# Side-chain changes in a nanobody against a Halodesulfovibrio cupin protein

The starting design is a nanobody modelled against a cupin domain-containing protein from Halodesulfovibrio. All structures and binding effects described here come from computation rather than experiment.

Target: MHKSSILKNAVFNPDRVHERLIHESENAKIKSLHIKAGQEIPVQERKELGETMIVVLSGEGQLLGKHGVLDTLVRGDVVVADLRVPHGLRAKRDMTILASYTPAQENQEEL

Starting nanobody: QVQLVESGGGLVQPGRSLRLSCAASGYPVSLHRSAWYRQAPGKQRELVASIYADGTTFYADSVKGRFTISRDNGKNTVYLQMNSLKPEDTAVYYCNVGSGKYWGQGTQVTVSS

Numbering is sequential along each chain, not by an antibody scheme. The nanobody's Arg33 (CDR1) and Tyr52 (CDR2) hydrogen-bond to the backbone of target Gly38, in a strand, while Leu47 and Phe58 rest against that glycine. Its Asp54 and Thr56 engage target Arg90. Framework residues Tyr37, Arg45 and Trp103 meet a target loop at Pro14 and Asp15.

Each mutant is made from and compared with the template, the best design so far.

## Tyr52→Gln/Ser99→Trp

Besides bonding to Gly38, nanobody Tyr52 lies against target Glu40 and Arg90; Ser99 in CDR3 grazes target Asp15, Arg16 and Glu40. By the model, this mutant is less likely to bind. It has no reliable pose, and either the lost ring or the bulky tryptophan could be responsible.

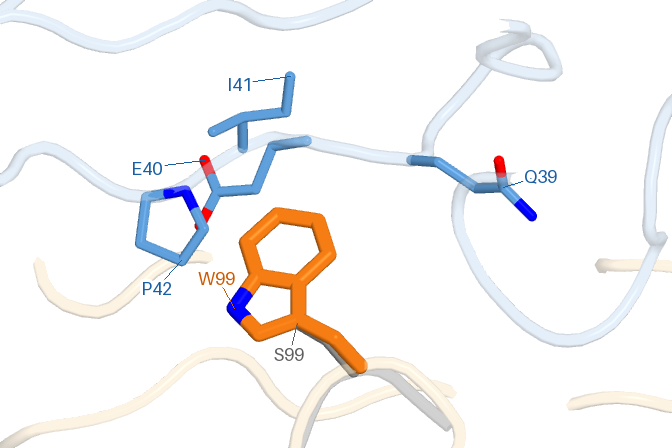
Ser99→Trp overlaid on the template's pose near Glu40 and Pro42, with the old side chain gray, the new one orange and target residues blue. Here and below, any dashes link polar atoms that lie close in one sampled model; the text follows the consensus of the predictions, so the two can differ.

## Phe58→Arg

Phe58 in CDR2 covers target Ala37 and Gly38. Arginine here lowers the predicted likelihood of binding. No dependable placement emerges; a flexible, charged chain probably covers these small residues less well than a ring.

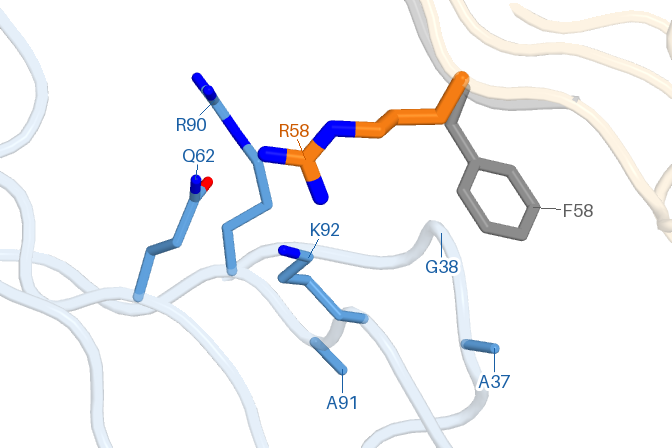
Phe58→Arg overlaid on the template's pose near target Ala37, Gly38 and Lys92.

## Thr56→Ile

Thr56 in CDR2 hydrogen-bonds to target Arg90. The model finds the isoleucine mutant more likely to bind, and it becomes the template. Ile56 only brushes target Val69 and Arg90. The hydrogen bond appears dispensable, and a nonpolar neighbor may suit the valine, though such light contact explains little.

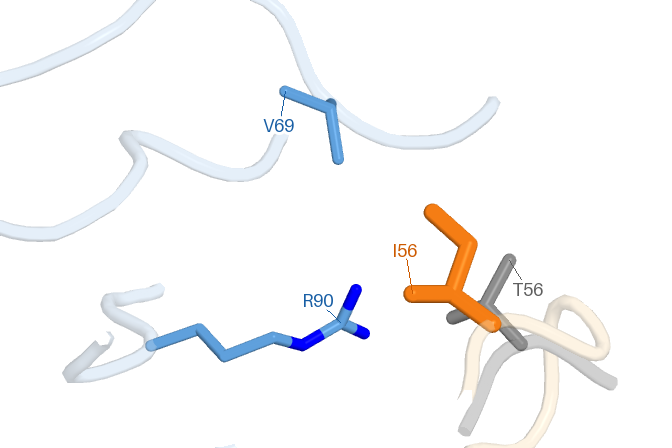
Thr56→Ile beside target Val69 and Arg90.

## Tyr52→Phe/Ser99→Glu

Nanobody Tyr52 bonds to target Gly38 and contacts Glu40 and Arg90, while Ser99 now skims target Glu40 and Pro42. This mutant is far more likely to bind, by the model, and both changes are carried forward.

Phe52 retains the contacts with Gly38, Glu40 and Arg90 without a hydroxyl. Nanobody Ser50 gains a hydrogen bond to the Gly38 backbone, and Tyr37 regains one to the Pro14 backbone. Glu99 lies against Pro42, though close to the like charge of Glu40. Removing the hydroxyl may let Ser50 reach the strand, but neither change can be credited alone.

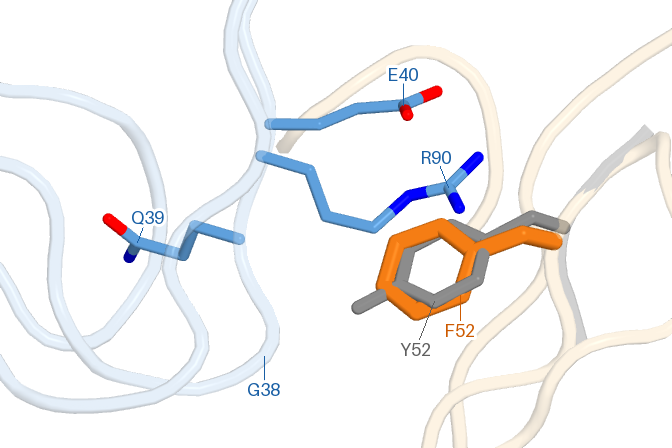
Tyr52→Phe beside target Gly38, Glu40 and Arg90.

## Gly100→Phe

Gly100 in CDR3 makes only glancing contact with target Asp15 and Arg16. With phenylalanine, predicted binding becomes much less likely. The pose is uncertain, perhaps because the loop needs glycine's flexibility or has little room for a side chain.

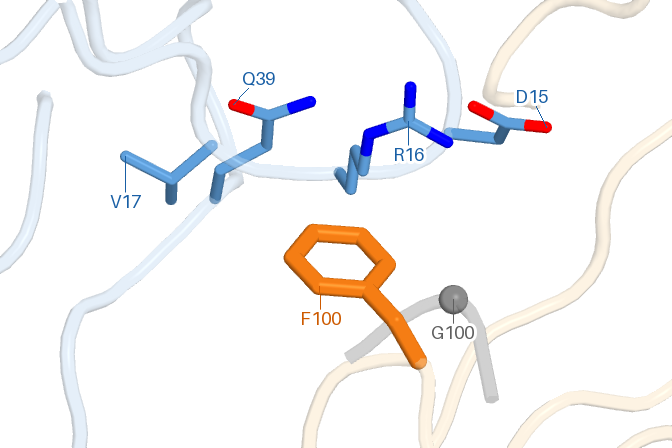
Gly100→Phe near target Asp15, Arg16 and Val17.

## Phe52→Trp/Phe58→Pro

Both nanobody rings touch target Gly38, with Phe52 also reaching Glu40 and Arg90, and Phe58 reaching Ala37. The model rates the mutant far less likely to bind and cannot place it with confidence. Tryptophan may be too large, and proline removes a ring and constrains the backbone; their effects cannot be separated.

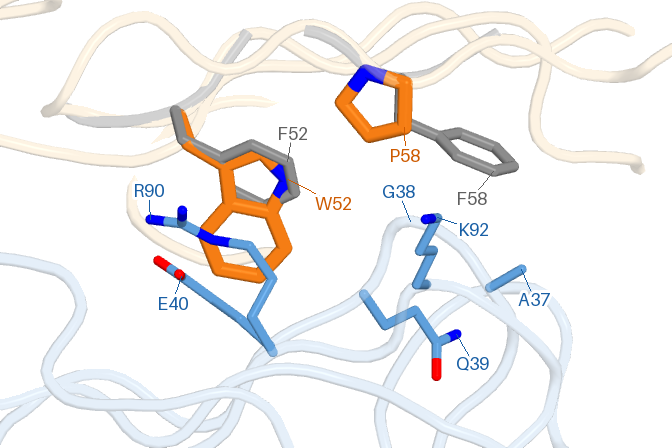
Phe52→Trp/Phe58→Pro overlaid on the template's pose around target Ala37, Gly38, Glu40 and Arg90.

## Arg33→Asn

Nanobody Arg33 bonds to the backbone of target Gly38 and lies along Glu40. The computed likelihood of binding falls sharply with asparagine, and no clear pose remains. The shorter side chain probably cannot reach the strand, and it removes a positive charge from an acidic neighborhood.

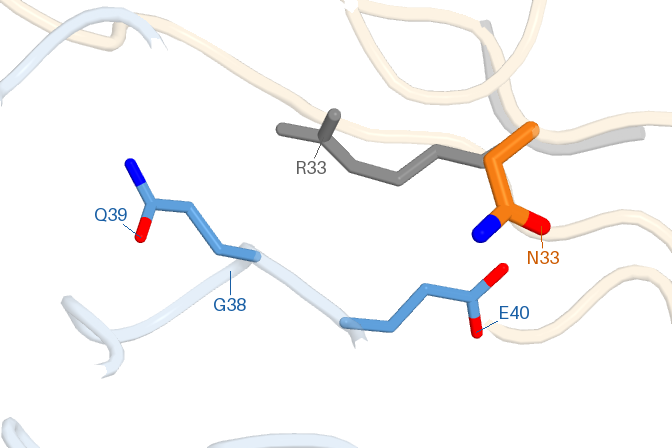
Arg33→Asn overlaid on the template's pose beside target Gly38, Gln39 and Glu40.

## Ser50→Ala/Phe52→Tyr

Ser50 in CDR2 hydrogen-bonds to target Gly38, which the nearby Phe52 ring contacts. Together, the changes make binding much less likely in the model, leaving the pose unresolved. Alanine cannot form the serine's bond, and the restored tyrosine hydroxyl evidently does not compensate. Either change could contribute.

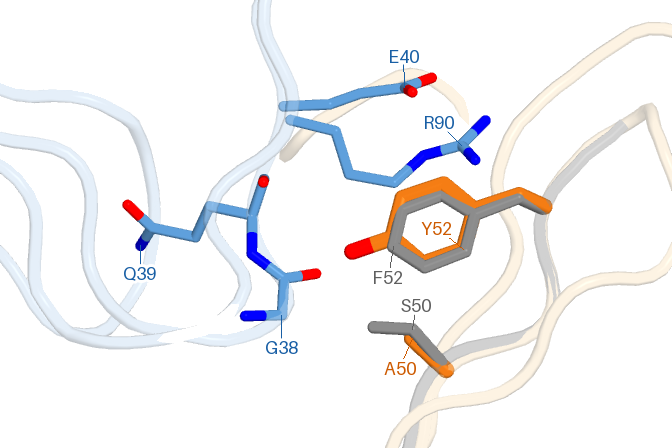
Ser50→Ala/Phe52→Tyr overlaid on the template's pose near target Gly38, Glu40 and Arg90.

## Phe52→Leu

Nanobody Phe52 spans target Gly38, Glu40 and Arg90. The leucine mutant is predicted to be far less likely to bind. It lacks a trustworthy pose, suggesting that hydrophobicity alone cannot replace a flat ring here.

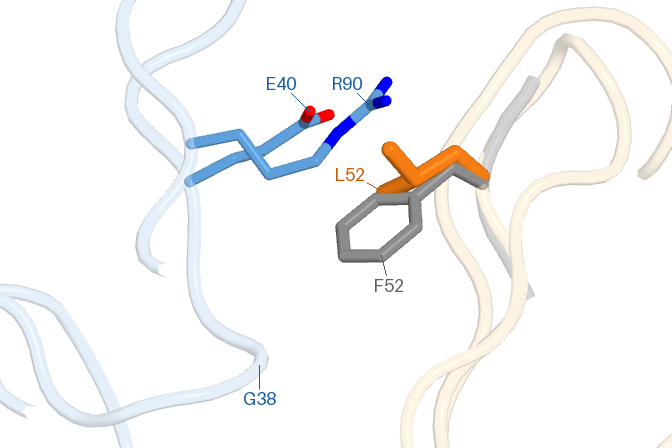
Phe52→Leu overlaid on the template's pose among target Gly38, Glu40 and Arg90.

## Phe58→Ser

The nanobody's Phe58 ring rests on target Ala37 and Gly38. Serine greatly reduces the modelled chance of binding. The placement is unreliable, plausibly because this small, polar residue leaves the patch uncovered.

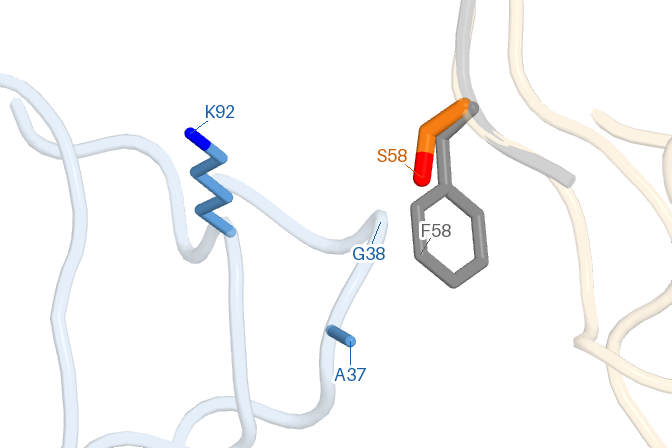
Phe58→Ser near target Ala37, Gly38 and Lys92.

## Phe52→Ile

This change replaces the nanobody ring lying against target Gly38, Glu40 and Arg90 with a β-branched chain. By the model, binding is much less likely, and no convincing pose results. Like leucine, isoleucine probably lacks the breadth to cover all three residues.

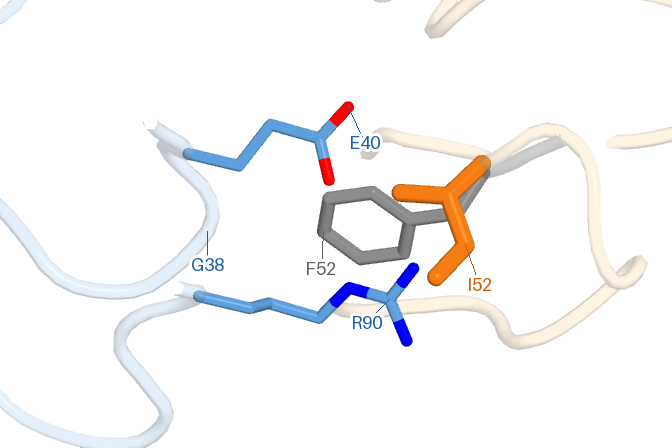
Phe52→Ile overlaid on the template's pose beside target Gly38, Glu40 and Arg90.

## Ser50→Thr/Asn96→Ser

Nanobody Ser50 bonds to the target Gly38 backbone, and Asn96 in CDR3 lightly touches target Asp15. The model judges this mutant less likely to bind. Thr50 preserves the hydrogen bond, while Ser96 has no persistent target contact. The added methyl or the lost touch on Asp15 may matter, but the contacts do not settle which.

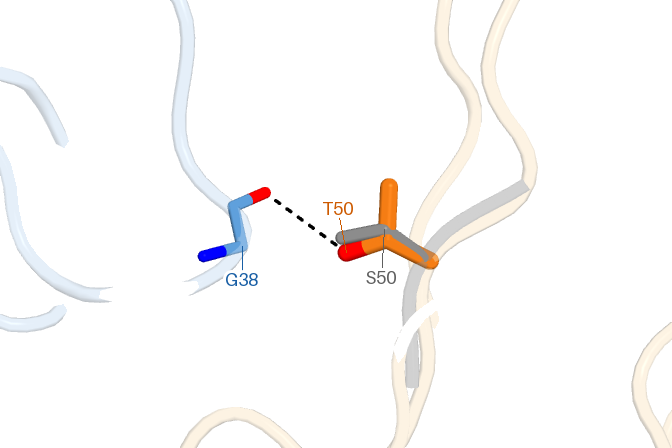
Ser50→Thr beside target Gly38.

## Lys101→Asp

Lys101 in CDR3 has no lasting contact with the target. Reversing its charge makes the nanobody more likely to bind, by the model, and this mutant becomes the template. Asp101 forms a salt bridge with target Arg16, which presumably outweighs the loss of a hydrogen bond from nanobody Tyr37 to the Asp15 backbone.

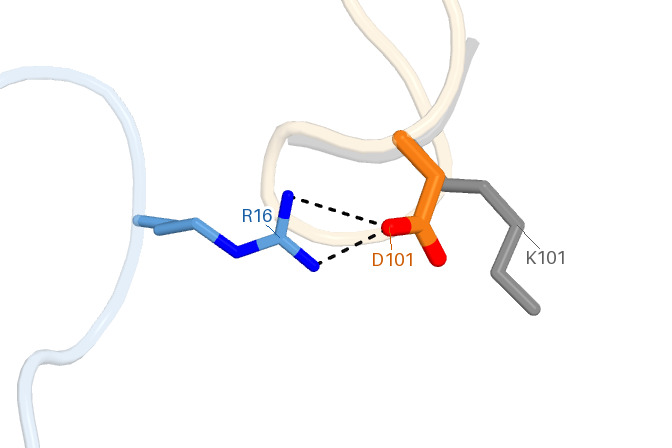
Lys101→Asp beside target Arg16.

## Glu99→Leu

Nanobody Glu99 contacts target Pro42 and sits near the negative charge of Glu40. Leucine leaves the design far less likely to bind in the prediction, with no well-defined pose. The contacts do not explain this, since removing a like charge might be expected to help. The position may prefer a polar side chain.

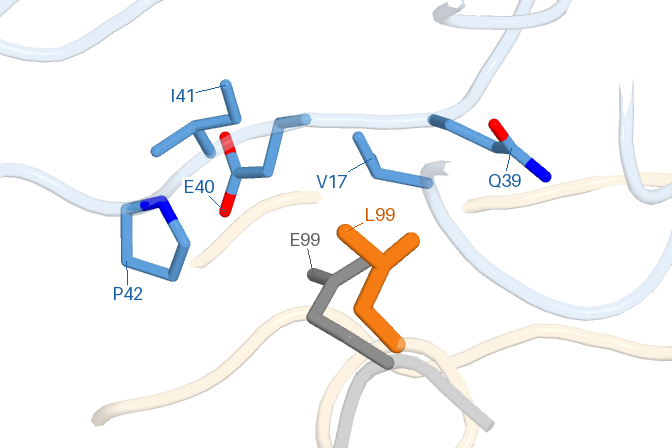
Glu99→Leu overlaid on the template's pose near target Val17, Glu40 and Pro42.

## Phe58→Pro/Gly100→Ala

Nanobody Phe58 covers target Ala37 and Gly38, and Gly100 grazes target Asp15 and Arg16. The modelled likelihood of binding drops steeply, and the pose becomes uncertain. Losing the ring could suffice, given the other changes at 58, so alanine's own effect is unknown.

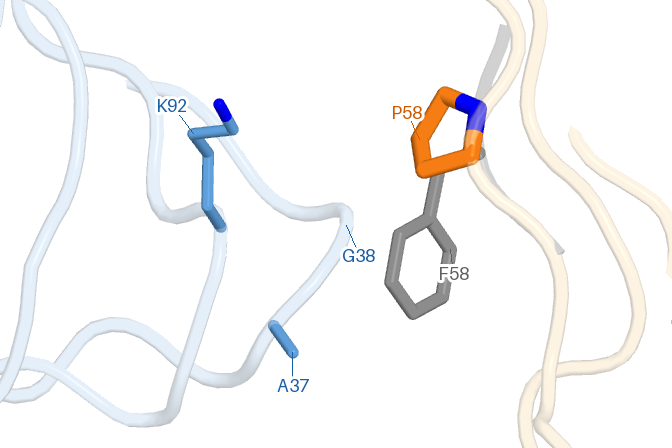
Phe58→Pro overlaid on the template's pose near target Ala37, Gly38 and Lys92.

## Phe52→Asn

A small amide replaces the nanobody ring that meets target Gly38, Glu40 and Arg90. The model makes this mutant much less likely to bind and finds no secure placement. Any hydrogen bonding by asparagine apparently cannot make up for the lost aromatic surface.

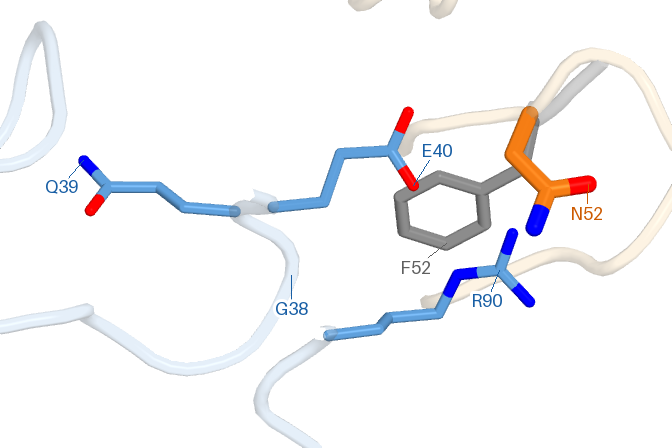
Phe52→Asn overlaid on the template's pose near target Gly38, Gln39, Glu40 and Arg90.

## The resulting design and what the target favors

The best design carries Tyr52→Phe/Thr56→Ile/Ser99→Glu/Lys101→Asp. By the model it is far more likely to bind than the start, and its interface is predicted with moderate confidence.

Final nanobody: QVQLVESGGGLVQPGRSLRLSCAASGYPVSLHRSAWYRQAPGKQRELVASIFADGITFYADSVKGRFTISRDNGKNTVYLQMNSLKPEDTAVYYCNVGEGDYWGQGTQVTVSS

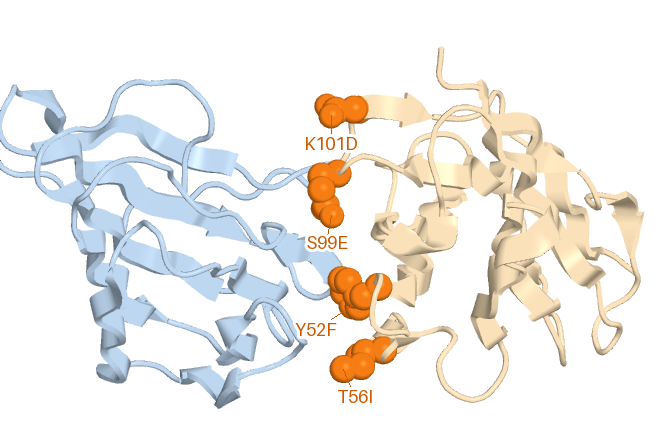
The whole final complex, with the target pale blue, the nanobody pale orange and side chains that differ from the start as orange spheres.

The predictions favor a binder that surrounds target Gly38, where the absence of a side chain leaves the backbone accessible. On the nanobody, this calls for phenylalanines at 52 and 58, a long, positive hydrogen-bond donor at 33 and a small hydroxyl side chain at 50, although 50 is never changed alone. Position 56 accepts a nonpolar residue.

Around this center, the predictions favor complementary charges: nanobody Asp101 with target Arg16, Asp54 with Arg90, and Arg45 with Asp15. Only the first pairing is tested by a change. Framework residues Tyr37, Gln44 and Trp103 add contacts with the target's Pro14–Asp15 loop, and Glu99 is preferred to leucine beside target Pro42 despite the nearby Glu40.

The changes to avoid, by the model, are nonaromatic residues at nanobody positions 52 and 58, a short neutral residue at 33, leucine at 99 and a bulky ring in place of Gly100.